User: How can a small protein grip a surface where nonpolar side chains on helices lie among lysines and beside an acidic loop? The target is a transcriptional repressor from Anaerolineaceae, possibly just one domain of it, and the design is an 80-residue minibinder.

Target: MRTSSISNAILKVLESQDDHLTAKEIYEIMKKTFTAVDTSTIYRALERLVHVGKVSVSDMGGTAVVYELVSKNPHHHLVCEKCHKQITFRNEKVSDFLDSIEKESGFQITTNHLVLFGICPECQKKK

Starting binder: MKLSELKELGPLTFETKDNTATLVLTPKGKPLIIMVDKDDPDNLVVLRPKSKNEVVTRSNGKGTATLSIDDDDEISVILN

Expert: It has to cover the nonpolar groups while leaving the charges with either water or a partner. Initially, binder Thr26, Pro27 and Leu32 gather around target Ile29, while binder Leu44 and Val46 cover target Ala9, Lys12 and Val13. Binder Lys28 pairs with target Asp19, and binder Arg48 and Lys50 with target Asp18. Every structure and binding outcome here is a computed prediction, not a measurement.

User: Each trial modifies the current lead, the best design so far. What do Thr22Glu and Pro27Ser do to the starting binder?

Expert: The modelled interface deteriorates sharply. Binder Thr22 originally lies against target Lys32 and hydrogen-bonds to Thr33, while binder Pro27 rests on target Glu25 and Ile29. The variant cannot be placed reliably, so its contacts are unknown, and this trial cannot separate the two replacements.

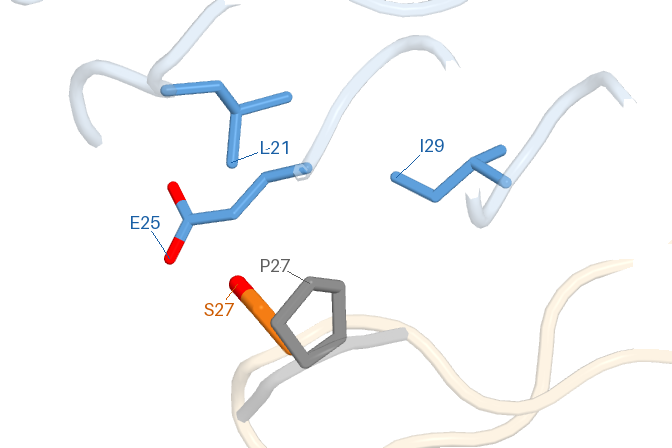
Pro27Ser overlaid on the earlier pose near target Leu21, Glu25 and Ile29, with the old side chain gray, the new one orange and target residues blue. Dashes in these pictures mark polar contacts in a single prediction; some don't hold up in repeat predictions, and the text doesn't count them.

User: What about Thr22Met with Val46Ile?

Expert: This is expected to be a much weaker binder. Methionine lacks the hydroxyl that threonine offers target Thr33, and isoleucine adds bulk where valine meets target Lys12 and Val13. Either could matter, but no dependable arrangement emerges to show which.

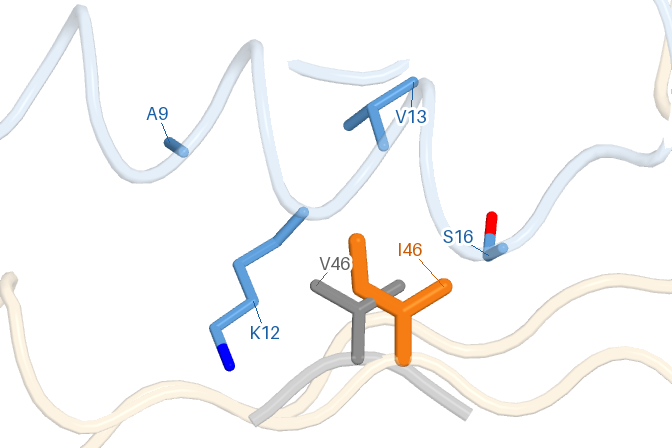
Val46Ile beside target Ala9, Lys12, Val13 and Ser16.

User: And Leu44Ile with Val46Ser?

Expert: The modelled interface deteriorates badly, leaving the binder's position uncertain. Both original side chains reach from one strand onto the target helix carrying Ala9, Lys12 and Val13. Moving a branch point and introducing a small polar group may together spoil that nonpolar fit.

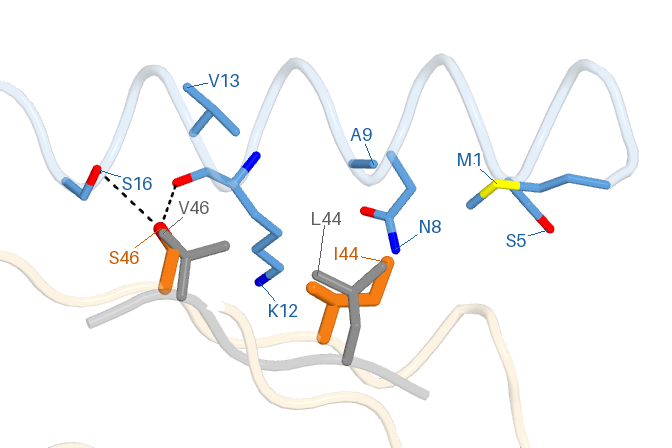
Leu44Ile and Val46Ser, with target residues including Ala9, Lys12 and Val13.

User: What does Pro27Ser do alone?

Expert: A far weaker binder is expected, with no trustworthy placement. This replacement is therefore damaging even without Thr22Glu. Proline's ring probably helps both by covering target Glu25 and Ile29 and by restraining the binder's loop.

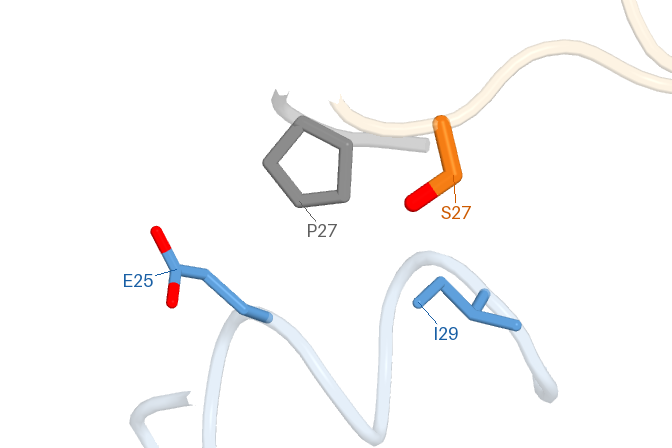
Pro27Ser superimposed on the earlier pose beside target Glu25 and Ile29.

User: How does Pro27Asn compare with the current lead?

Expert: Again the modelled interface deteriorates greatly, and the new contacts cannot be established. Asparagine is larger than serine but also polar and without a ring, which fits the same explanation. The starting design remains the current lead.

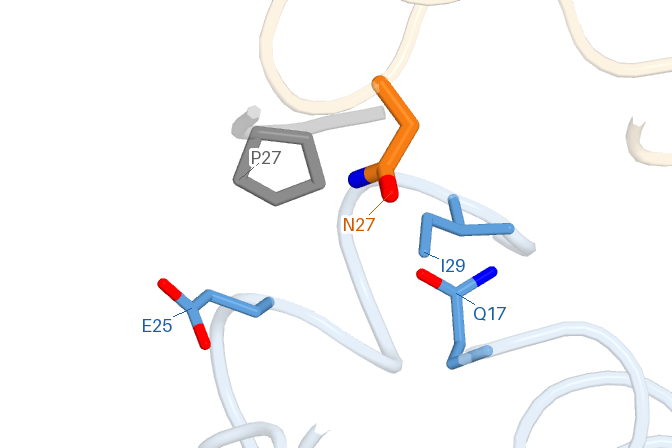
Pro27Asn overlaid on the earlier pose near target Gln17, Glu25 and Ile29.

User: What happens with Val24Ile and Ile34Val?

Expert: The modelled interface is essentially unchanged, so neither is kept. Binder Val24 only grazes target Ile29, whereas isoleucine lies against Ile29, Lys32 and Thr33. The shortened binder residue 34 still meets target Thr33, and binder Leu25 gains a backbone hydrogen bond to target Lys32. The contacts do not explain why these additions bring no benefit.

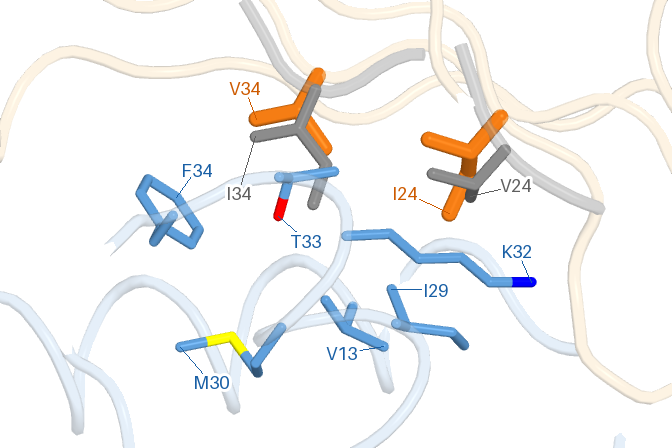
Val24Ile and Ile34Val, with target residues including Ile29, Lys32 and Thr33.

User: And Lys28Pro together with Val46Thr?

Expert: That pair is expected to make a much weaker binder, whose docking is unresolved. Proline cannot keep lysine's salt bridge to target Asp19, and threonine puts a hydroxyl in a side chain that faced target Lys12 and Val13. Either change, or both, could be responsible.

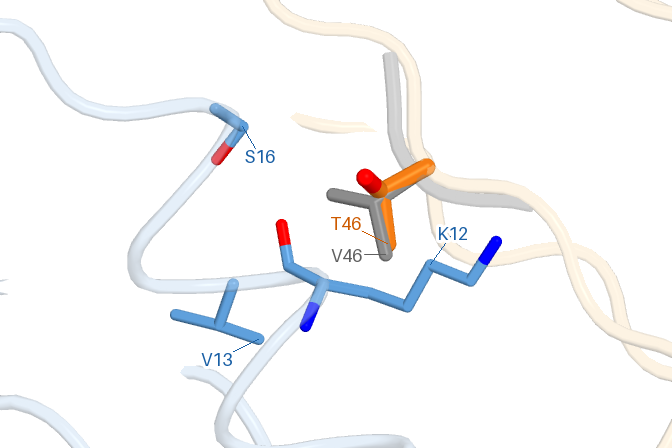
Val46Thr laid onto the earlier pose beside target Lys12, Val13 and Ser16.

User: What comes of Ile34Met with Val46Leu?

Expert: The modelled interface deteriorates severely. The original residues meet target Thr33 and target Lys12 and Val13, respectively. Both replacements stay nonpolar but give up the branching near the backbone that suits strands. Shape may be the issue, though there is no reliable complex to inspect.

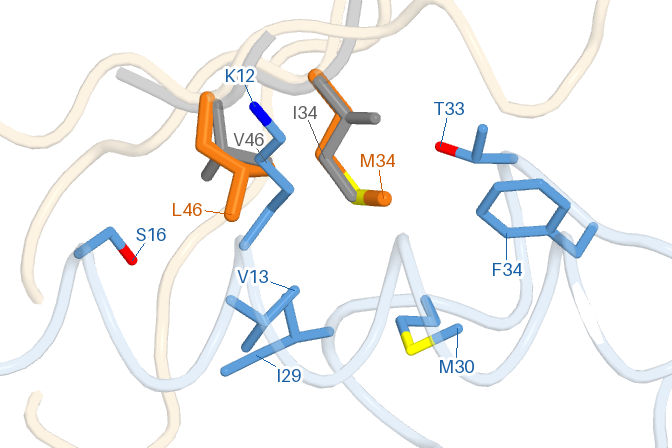
Ile34Met and Val46Leu on the earlier pose, near target Lys12, Val13, Thr33 and Phe34.

User: What about Val24Gln?

Expert: The modelled interface improves, and this becomes the current lead. Where valine hardly reaches target Ile29, glutamine hydrogen-bonds to its backbone and rests against both Ile29 and Lys32. Its length and amide tip seem to suit an accessible backbone group. Elsewhere, binder Leu25 gains a backbone hydrogen bond to target Lys32, and binder Pro27 and Val36 reach target Glu28 and Phe34, respectively.

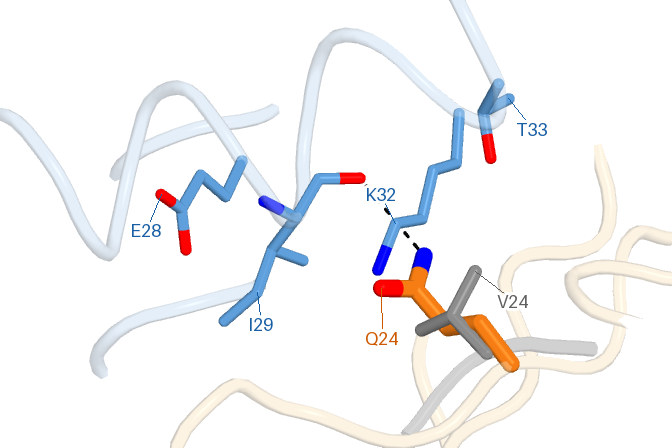
Val24Gln among target Glu28, Ile29, Lys32 and Thr33.

User: On that background, what do Thr22Val and Lys28Arg do?

Expert: The result is expected to be a stronger binder, and both carry forward. Threonine by now only brushes target Lys32 and Thr33, while valine settles against them. Arginine keeps lysine's salt bridge to target Asp19 and hydrogen bond to the His20 backbone, and adds a bridge to Glu25, plausibly because its broad charged group can span both acids. Some contacts with target Lys32 and Glu28 disappear elsewhere, and neither replacement can be credited alone.

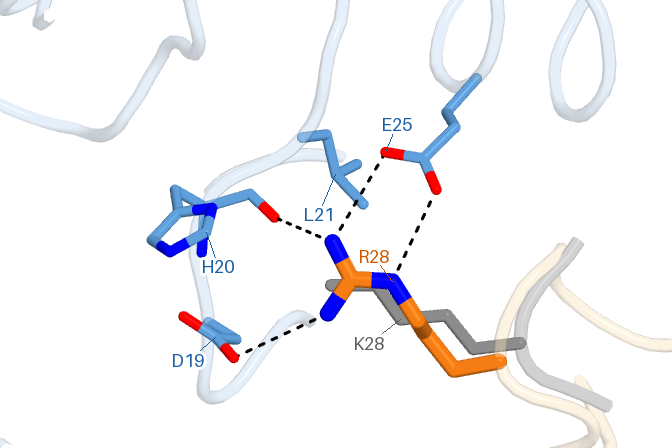
Lys28Arg beside target Asp19, His20, Leu21 and Glu25.

User: How does Pro41Tyr fare?

Expert: The modelled interface deteriorates steeply. Tyrosine retains proline's contact with target Met1 and adds Phe34. However, binder Arg28 loses its bonds to target His20 and Glu25, and binder Thr26 leaves target Ile29. Accommodating the large ring may shift the binder at the expense of those contacts.

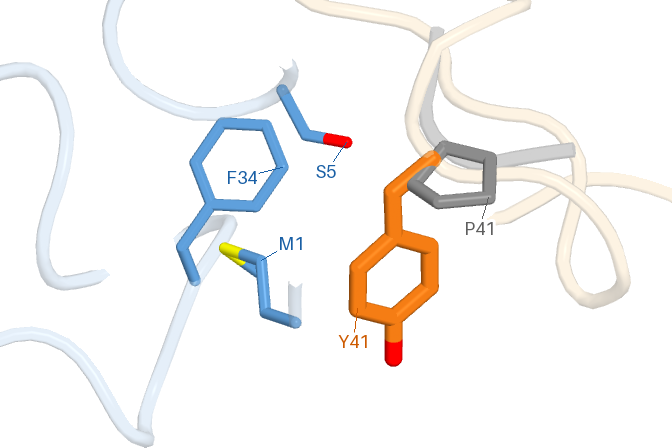
Pro41Tyr near target Met1, Ser5 and Phe34.

User: And Gln24Arg with Pro27Lys?

Expert: A far weaker binder is expected, with no credible bound arrangement. Positive charges might seem suited to target Glu25 and Glu28, but these displace both the amide bonded to the target's Ile29 backbone and the proline resting on Ile29. Their separate costs are unknown.

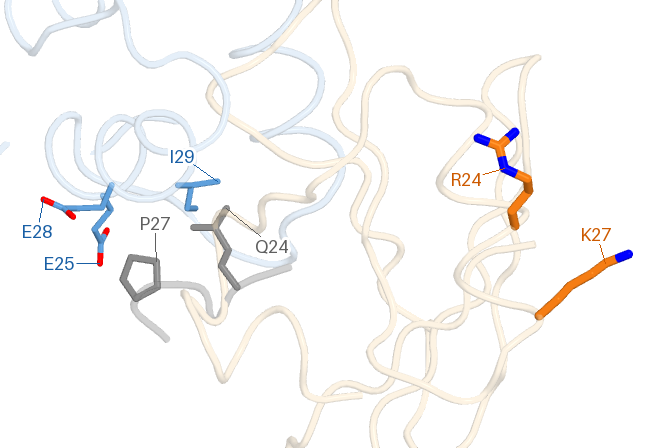
Gln24Arg and Pro27Lys overlaid on the earlier pose near target Glu25, Glu28 and Ile29.

User: What follows from Pro41Ile and Lys50Arg?

Expert: Predicted binding stays about level, and the current lead stands. Arginine lies against target Asp18 as lysine does. Isoleucine keeps target Met1 and adds Phe34, like tyrosine, but without the losses elsewhere. Reaching Phe34 therefore seems unlikely to be what makes tyrosine costly.

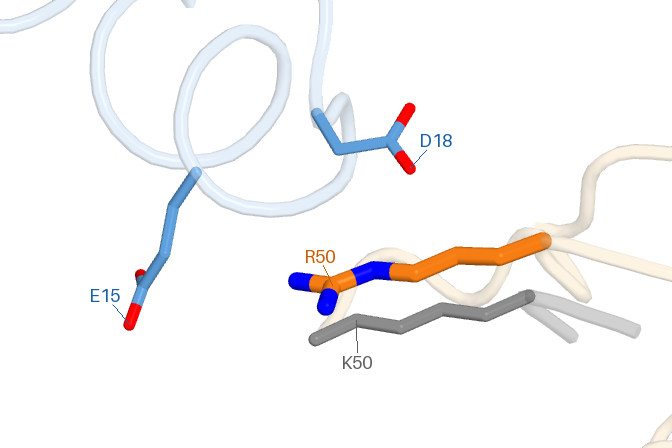
Lys50Arg beside target Glu15 and Asp18.

User: What about Leu9Ala with Arg48Ser?

Expert: The modelled interface improves, and both join the current lead. Binder residue 9 has no persistent target contact in either form. Serine hydrogen-bonds to target Gln17, giving up arginine's salt bridge to Asp18 and bond to the Ser16 backbone. Binder Gln24, Arg28 and Ile34 gain packing against target Lys32, Glu25 and Phe34, respectively, while packing on target Met1 and Ser16 is lost. The binder may settle differently, but which replacement drives the gain is unresolved.

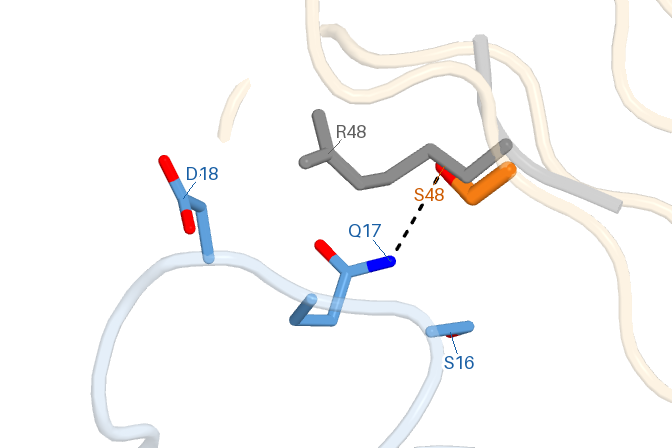
Arg48Ser beside target Ser16, Gln17 and Asp18.

User: What does Ile34Tyr do?

Expert: It is expected to be a weaker binder. Isoleucine touches target Thr33 and Phe34, and tyrosine also reaches Val13, Ile29 and Met30. Among other shifts, binder Val22 leaves target Lys32, and binder Lys50 loses its bond to the target's Glu15 backbone. The bulky, hydroxyl-tipped ring may fit this nonpolar patch poorly despite touching more of it.

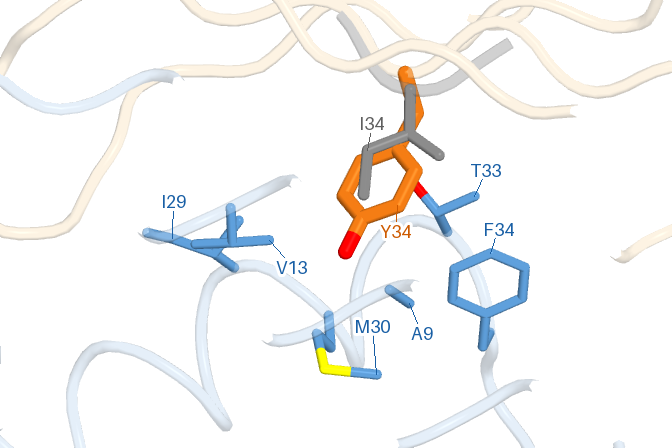
Ile34Tyr among target Val13, Ile29, Met30, Thr33 and Phe34.

User: And Asp40Pro with Leu47Ile?

Expert: The modelled interface deteriorates drastically, and the binder has no well-defined position. The original residues only skim target Arg2 and Ser16, respectively, so direct contacts explain little. An altered loop or strand conformation is one possibility.

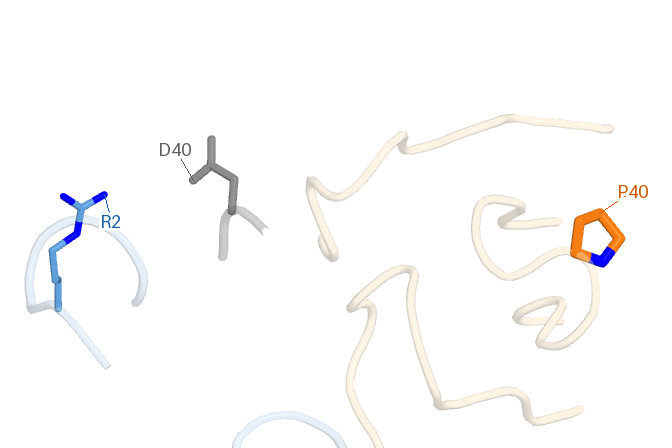
Asp40Pro superimposed on the earlier pose near target Arg2.

User: How does Pro11Gln turn out?

Expert: The modelled interface holds roughly steady, so proline stays. Glutamine preserves the packing against target Lys32 and hydrogen-bonds to its backbone. Binder Gly10 also bonds to that lysine, but binder Lys50 loses its bond to target Glu15, so gains and losses may cancel.

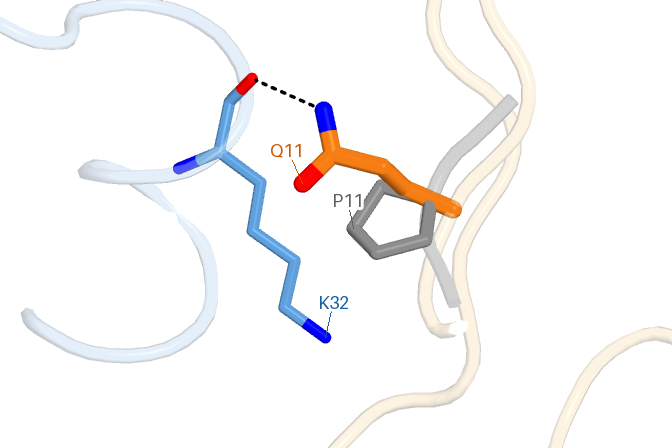
Pro11Gln beside target Lys32.

User: What happens with Arg28Leu and Val46Ile?

Expert: A weaker binder is expected, and neither is adopted. Leucine touches target Leu21 but forfeits arginine's salt bridges to Asp19 and Glu25 and its bond to His20. Isoleucine still covers target Lys12 and Val13. Lost charge pairing is a plausible cause, although Val46Ile also appears in an earlier unfavorable pair and may contribute.

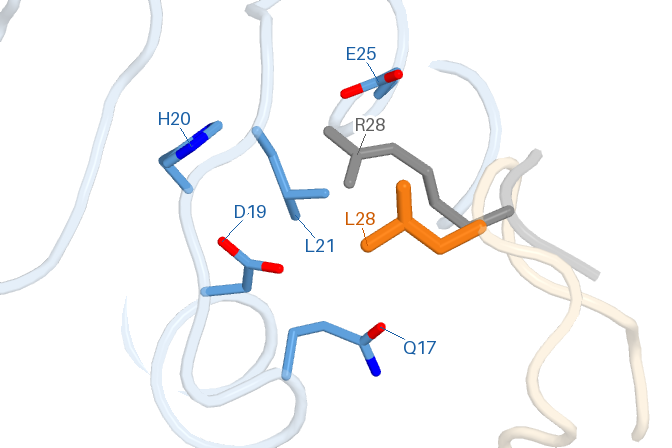
Arg28Leu among target Asp19, His20, Leu21 and Glu25.

User: Which design comes out best overall?

Expert: The one carrying Leu9Ala, Thr22Val, Val24Gln, Lys28Arg and Arg48Ser. It is expected to be a much stronger binder than the start, and its interface is predicted with confidence.

Final binder: MKLSELKEAGPLTFETKDNTAVLQLTPRGKPLIIMVDKDDPDNLVVLSPKSKNEVVTRSNGKGTATLSIDDDDEISVILN

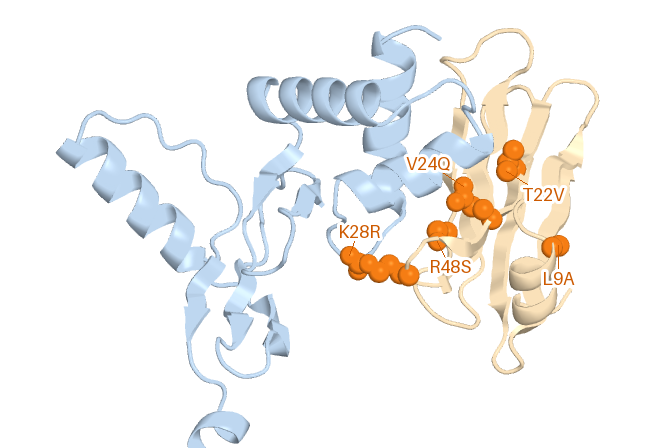
The whole final complex, with the target pale blue, the binder pale orange and side chains that differ from the start as orange spheres.

User: So what does this target want from a binder?

Expert: Around target Ile29, the predictions favor close packing from binder Thr26, Pro27 and Leu32, with Gln24 supplying a hydrogen bond to the target backbone. Single replacements directly support both that proline and that glutamine. The favored design also has compact nonpolar side chains: binder Val22, Ile34 and Val36 along target Lys32 to Phe34, and binder Leu44 and Val46 along target Ala9, Lys12 and Val13.

At the polar edges, the predictions favor a positive residue at binder position 28, where arginine pairs with target Asp19 and Glu25. A small serine suffices at binder position 48, and binder Asp42, never varied, engages target Arg2, Ser5 and Asn8.

They argue against polar replacements for binder Pro27 and against tyrosine at binder positions 34 and 41, where extra contacts come with a poorer modelled interface. Binder Val46 is also best retained, with the caveat that every unfavorable change there comes paired with another replacement.